The target is coatomer subunit zeta from Magnoliopsida.

Target sequence: MILAVLFANSEGNILVERFNGVPAEERLHWRSFLVKLGAENLRGAKNEELLVACHKSVYIVYTVLGDVSIYVVGKDEYDELALSEVIFVITSAVKDACGKPPTERLFLDKYGKICLCLDEIVWKGCLENTDKERIKRLIRLKPPVDF

Starting nanobody, numbered sequentially along the chain: QVQLVESGGGLVQPGGSLRLSCAASGFSSGVFNYFYMGWFRQAPGQGLEAVAAINGDGETTYYADSVKGRFTISRDNSKNTLYLQMNSLRAEDTAVYYCAARLRRVFLPFWDLGYWGQGTLVTVSS

Here is the predicted structure of the unmutated complex.
Amino acid sequence: MILAVLFANSEGNILVERFNGVPAEERLHWRSFLVKLGAENLRGAKNEELLVACHKSVYIVYTVLGDVSIYVVGKDEYDELALSEVIFVITSAVKDACGKPPTERLFLDKYGKICLCLDEIVWKGCLENTDKERIKRLIRLKPPVDF
Amino acid sequence: QVQLVESGGGLVQPGGSLRLSCAASGFSSGVFNYFYMGWFRQAPGQGLEAVAAINGDGETTYYADSVKGRFTISRDNSKNTLYLQMNSLRAEDTAVYYCAARLRRVFLPFWDLGYWGQGTLVTVSS
Repeated sequence: MILAVLFANSEGNILVERFNGVPAEERLHWRSFLVKLGAENLRGAKNEELLVACHKSVYIVYTVLGDVSIYVVGKDEYDELALSEVIFVITSAVKDACGKPPTERLFLDKYGKICLCLDEIVWKGCLENTDKERIKRLIRLKPPVDF
Repeated sequence: QVQLVESGGGLVQPGGSLRLSCAASGFSSGVFNYFYMGWFRQAPGQGLEAVAAINGDGETTYYADSVKGRFTISRDNSKNTLYLQMNSLRAEDTAVYYCAARLRRVFLPFWDLGYWGQGTLVTVSS
């Protein structure tokens, strides 16, 4: 199960969050933990370089894309490689929606398209849609669409 | 499932050369490039030794002092393959050589939570 997908700015403020199977009372701990993990370890990382952590039998794969930090958290079948696939699809979708690695402002300008793609990629804690051409078509659609 | 399969091991004379290959499967297109790759070896009765490592884009390499100037690590991301060119081989290079892949971890040993091959034997006789 993909337990969480989080996007944060360079200040550590959460821009987007998705939790699956995580009780509401635990979500503050996860937000604080992930932001701290990124603040400690992403400063020296190249753009889009993937980092991994393992905490209490869950994997965390995280990266920086432009001015935005991205975190994916998984358990069971979502190991190091499976989460690398998830974050690769997500980063590709964000770049396609923005046209380039985002600043925070550009990310927020494309917020609706990014969230639409994210909800197609990850559904009920599972990686559902990895078809890049389908995701690109969703980015181009004008709401509402009959799909 | 990830599989790392080493090849190119065998018997070689001192001063000779071998090229090891590690074929990676189970990586989606473009995902192999995220992984740090490395070669490790274990001689009979010895612990595991890190030999060489290379980052995802191939720009940064590391070598153990015992192999610097003799061994060259490289990768071909279009073929999902890692290489070790071993020149000027010595008897002390005799070991089982392992390929490994992992994402970058800060402050952790390279080998403790990654994907590993089954190894290939290199014997440098007399």

All structures and binding effects here are computed rather than measured, with a model scoring each interface.

In CDR1 of the starting nanobody, Val31 rests against the target's Glu85 and Phe88. What does p.Val31Tyr do?

Prediction: The mutant scores far below the starting design, which remains the template, meaning the best design so far. No reliable bound arrangement emerges. A likely reason is that tyrosine is too bulky for the space valine fills against the target helix.

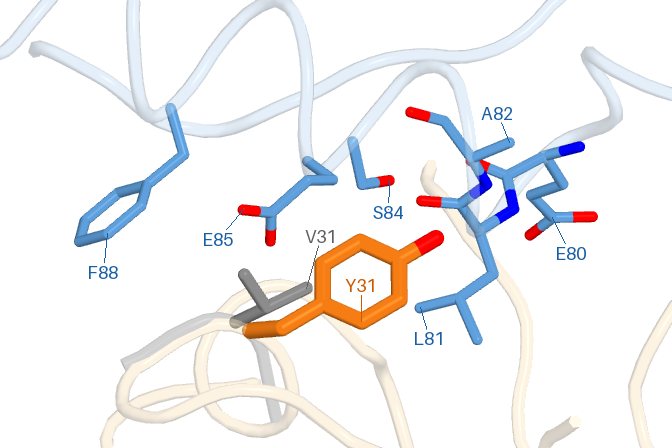
The p.Val31Tyr mutant laid onto the template's pose, with the old side chain gray, the new one orange, and target residues including Glu85 and Phe88 blue. The close-ups each come from a single predicted structure, whose polar contacts are dashed; the text goes by what most predictions agree on, which may be fewer bonds.

Phe35, also in CDR1, lies against Glu80, Leu81 and Ser84 of the same target helix. How does p.Phe35Lys fare?

Prediction: This mutation is expected to reduce affinity sharply and is dropped. The binder cannot be placed with confidence, perhaps because a flexible, charged chain is a poor substitute for a flat ring, even with the target's acidic Glu80 nearby.

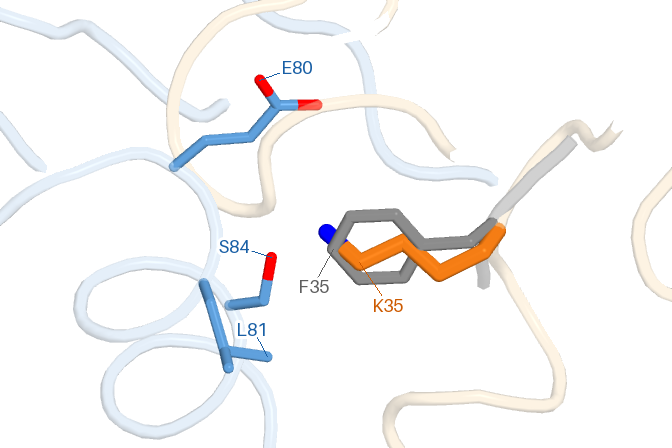
The p.Phe35Lys mutant overlaid on the template's pose, beside target Glu80, Leu81 and Ser84.

Arg102 in CDR3 only grazes the target's Glu80. What follows when p.Arg102Gly removes its side chain?

Prediction: The mutant is superior by the score and becomes the template. Gly102 has just as little contact with target Glu80, so the contacts do not explain the gain. Glycine may allow a backbone shape that suits the neighbouring CDR3 residues.

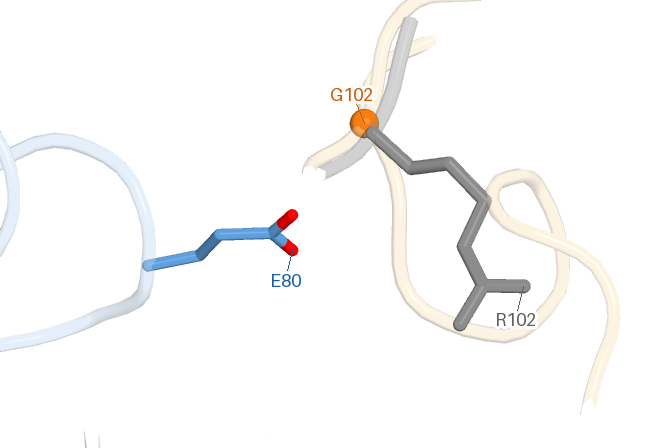
The p.Arg102Gly site with target Glu80.

The new template still has Val31 against target Glu85 and Phe88. What is the effect of p.Val31His?

Prediction: It scores below the template, so valine stays. His31 forms a hydrogen bond to target Glu85 and still meets Phe88. However, the backbone hydrogen bond between binder Ser28 and target Glu85 disappears, as does the packing of binder Phe35 against target Ser84. The larger side chain probably gains its bond at the cost of nudging the rest of CDR1.

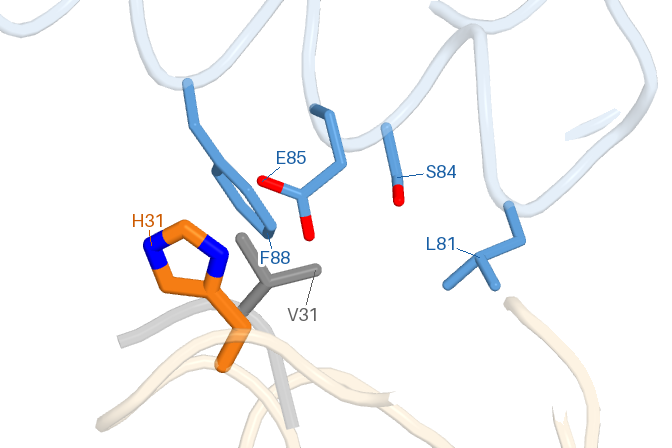
The p.Val31His site with target Leu81, Ser84, Glu85 and Phe88.

What happens when p.Phe35Glu puts an acid in place of the binder ring that covers target Glu80, Leu81 and Ser84?

Prediction: The mutant is far inferior by the score and is set aside, with no dependable pose to inspect. Losing the ring is the likely problem, as with lysine, and repulsion from the target's Glu80 may add to it.

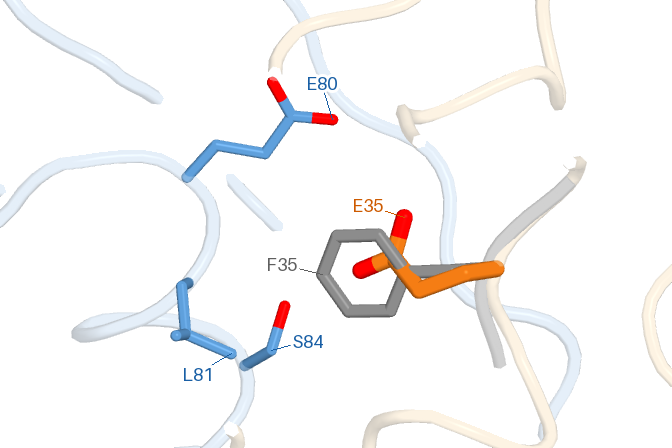
The p.Phe35Glu mutant placed on the template's pose, with target Glu80, Leu81 and Ser84.

Asp57 in CDR2 forms a salt bridge with Lys46, in a target loop. How does p.Asp57Ser compare?

Prediction: The mutant scores level with the template, which keeps Asp57. Ser57 makes no lasting contact with the target, so this salt bridge appears to contribute little. The binder's Glu59 also pairs with target Lys46 and may be enough.

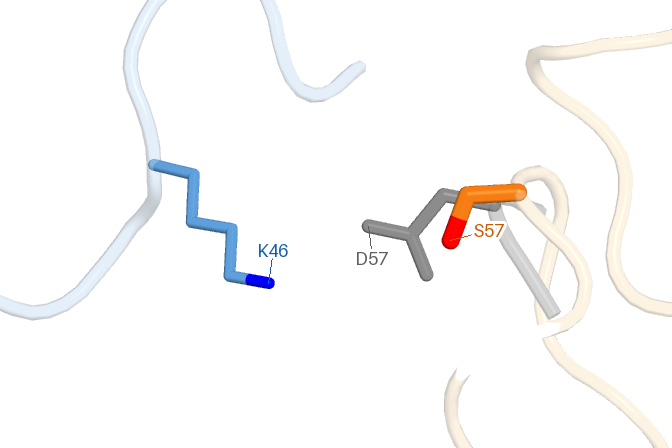
The p.Asp57Ser site with target Lys46.

Nearby in CDR2, Asn55 makes only glancing contact with target Lys46. What comes of p.Asn55Glu?

Prediction: Affinity is expected to stay about the same, and the mutation is not carried forward. Glu55 does form a salt bridge with target Lys46. That lysine already has acidic partners, however, and the added attraction may only just repay the cost of shedding water.

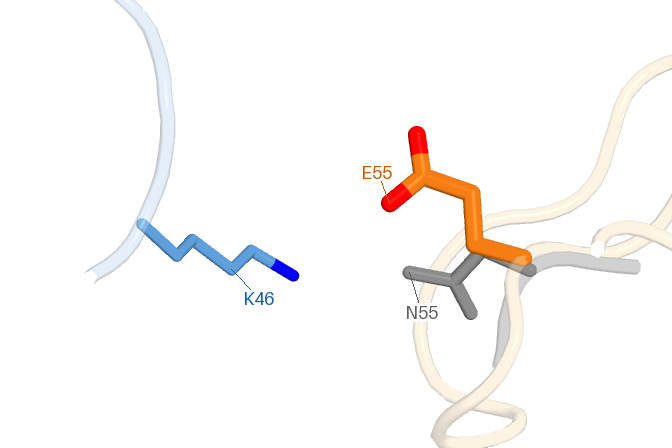
The p.Asn55Glu site beside target Lys46.

Leu103 in CDR3 nestles among the target's Leu50, Val52, Val61 and Glu80, and its backbone forms a hydrogen bond to that glutamate. What does p.Leu103Pro do?

Prediction: It is expected to reduce affinity greatly, and leucine is retained. No trustworthy complex is obtained. Proline lacks a backbone amide hydrogen to donate and has less reach than leucine, so it plausibly gives up both the bond and the hydrophobic fit.

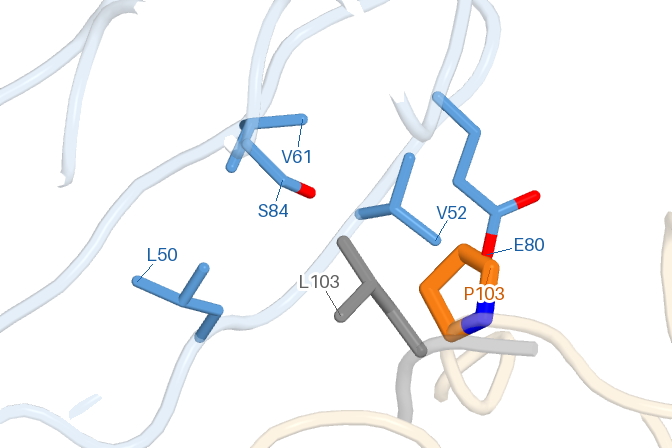
The p.Leu103Pro mutant laid onto the template's pose, with target Leu50, Val52, Val61, Glu80 and Ser84.

Back in CDR1, Phe35 sits on target Glu80, Leu81 and Ser84. How does a branched hydrophobic residue, introduced by p.Phe35Ile, perform there?

Prediction: This mutant scores far below the template and is discarded. Its binding mode is uncertain. Taken with lysine and glutamate, isoleucine suggests that being nonpolar is not enough here, and that the breadth and flatness of the aromatic ring matter.

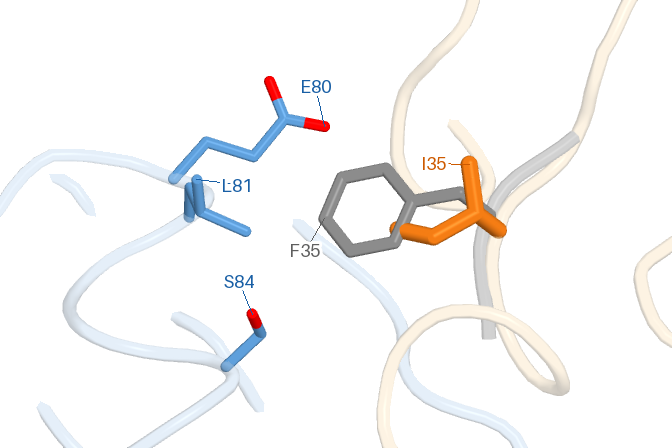
The p.Phe35Ile site with target Glu80, Leu81 and Ser84.

The binder's Leu103 contacts the target's acidic Glu80 as well as its Leu50, Val52 and Val61. What is the result of p.Leu103Lys?

Prediction: By the score it is far inferior, and the template stands. The mutant has no well-defined position on the target. Lysine can still donate a backbone hydrogen bond, so the likely trouble is a charge in a mostly nonpolar hollow. Like proline, it points to the value of leucine's hydrophobic fit.

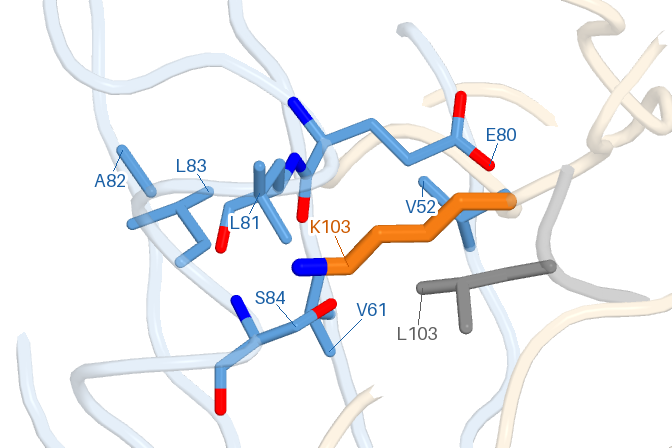
The p.Leu103Lys mutant overlaid on the template's pose, with target residues including Val52, Val61 and Glu80.

Gly102 in the template's CDR3 scarcely reaches target Glu80. How does p.Gly102Ser change matters?

Prediction: The mutation is expected to reduce affinity steeply, so glycine stays. Ser102 has no persistent target contact, and the binder shifts. Its Arg104 gains a salt bridge to target Glu80, but its Phe35 leaves target Glu80 and Ser84, and its Ser28 loses the backbone hydrogen bond to target Glu85. Since both small serine and large arginine trail glycine, this position may need glycine's backbone freedom or its complete lack of a side chain.

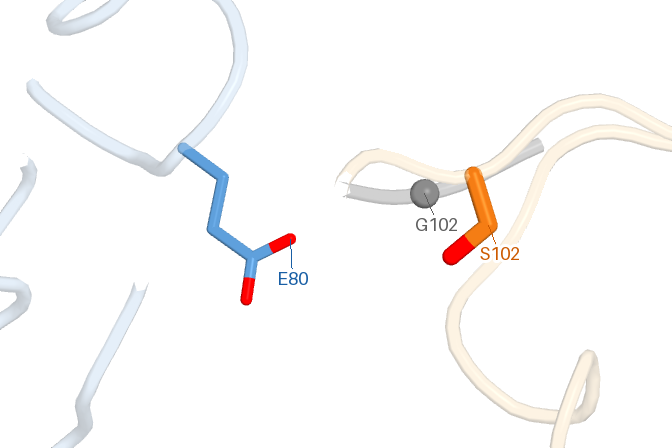
The p.Gly102Ser site with target Glu80.

Near the end of CDR3, Gly114 also just brushes target Glu80. What does p.Gly114Pro bring?

Prediction: The mutant scores above the template and replaces it. Pro114 now presses against target Glu80, while binder Phe35 loses its contact with that residue and binder Ser28 loses its backbone hydrogen bond to target Glu85. The new packing, perhaps helped by a stiffer base for the loop, seems to outweigh those losses.

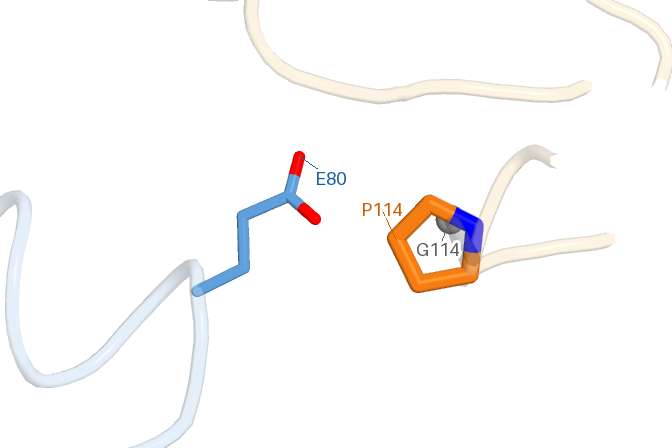
The p.Gly114Pro site beside target Glu80.

Phe107, in the middle of CDR3, has no consistent contact with the target. What is the effect of p.Phe107Gly?

Prediction: This mutation is expected to enhance affinity and joins the template. Gly107 does not engage the target either, so direct contacts offer no explanation. Removing the ring or freeing the backbone might help the preceding stretch of CDR3 settle against the target.

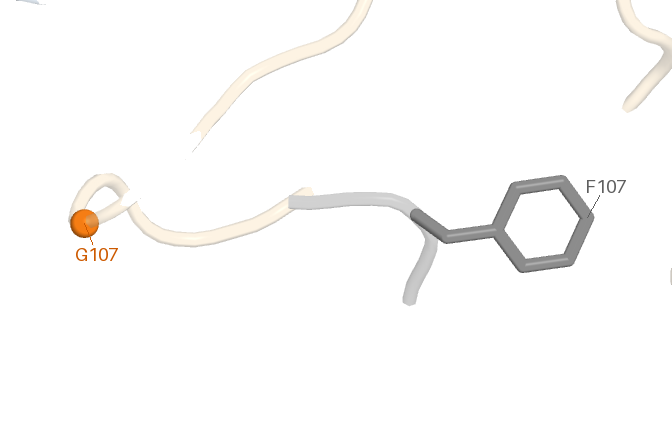
The p.Phe107Gly site, with the earlier binder laid onto the mutant's pose and no target residue close enough to draw.

Glu59 in CDR2 forms a salt bridge with target Lys46. How does the shorter acid of p.Glu59Asp compare?

Prediction: The two designs are about equal by the score, and the template keeps Glu59. Asp59 preserves the bridge to target Lys46, probably because the flexible lysine can reach an acid of either length.

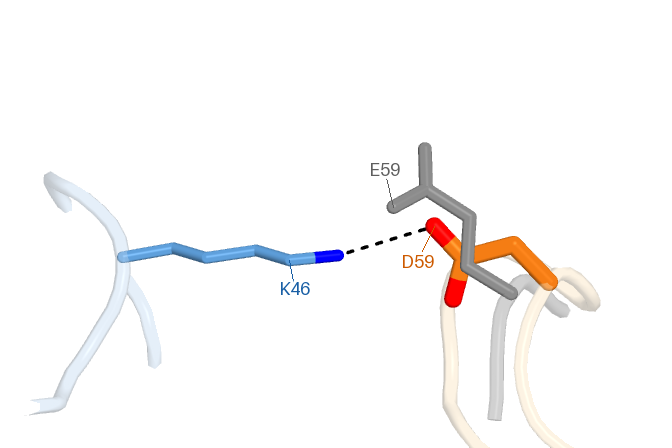
The p.Glu59Asp site with target Lys46.

Phe110 in CDR3 makes no sustained contact with the target. What happens with p.Phe110Pro?

Prediction: Expected affinity is essentially unchanged, and the mutation is not adopted. Pro110 likewise finds no steady partner. Elsewhere, binder Ser28 gains packing against target Glu85, which apparently adds too little to matter.

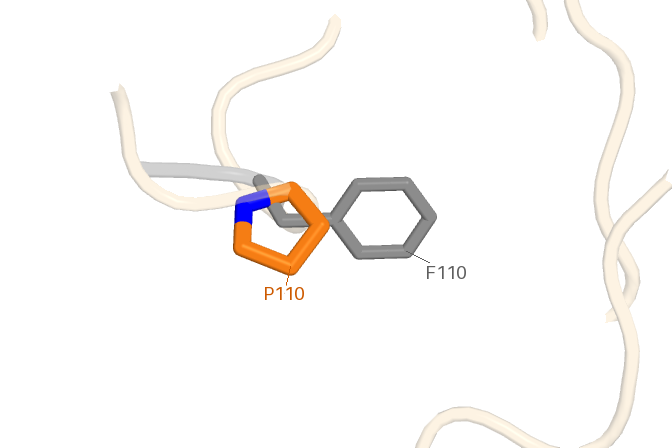
The p.Phe110Pro site, with no target residue near enough to show.

The best design overall carries p.Arg102Gly, p.Phe107Gly and p.Gly114Pro, all in CDR3. It scores far above the starting nanobody, and its interface is predicted with confidence.

Final sequence: QVQLVESGGGLVQPGGSLRLSCAASGFSSGVFNYFYMGWFRQAPGQGLEAVAAINGDGETTYYADSVKGRFTISRDNSKNTLYLQMNSLRAEDTAVYYCAAGLRRVGLPFWDLPYWGQGTLVTVSS

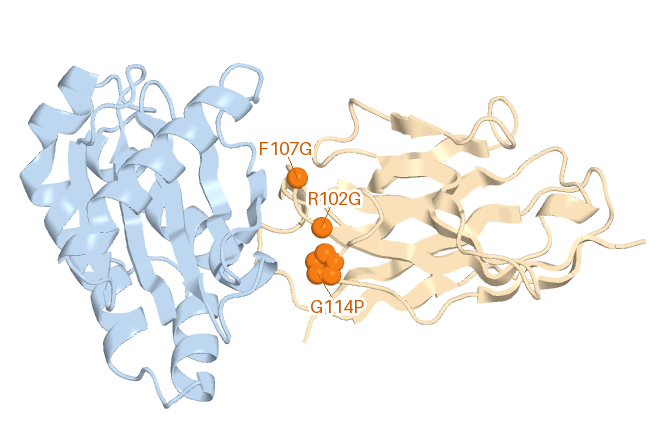
The whole final complex, with the target pale blue, the binder pale orange, and the side chains that differ from the start as orange spheres.

The predictions favor a binder with closely fitted nonpolar side chains at the heart of the interface. These are an aromatic Phe35 against target Leu81 and Ser84, a compact Val31 against target Glu85 and Phe88, and Leu103 among target Leu50, Val52 and Val61, with its backbone bonded to target Glu80. Within CDR3 they also favor glycine at 102 and 107, possibly for loop shape, and proline at 114 against target Glu80.

Other modelled contacts surround this core, though no mutant tests them. Binder Arg104 pairs with target Glu49 and bonds backbone to backbone with target Val52, binder Arg105 forms a salt bridge to target Glu80, and binder Tyr115 forms hydrogen bonds to target Asp79 and the backbone of Leu81. The CDR2 residues around target Lys46 are more forgiving, since adding, removing or shortening a single acid makes little predicted difference.

The changes to avoid, on these predictions, are bulky rings at binder position 31, loss of the aromatic ring at 35, a side chain at 102, and proline or a positive charge at 103. A new hydrogen bond or salt bridge does not appear to compensate for disturbing the fit of the core.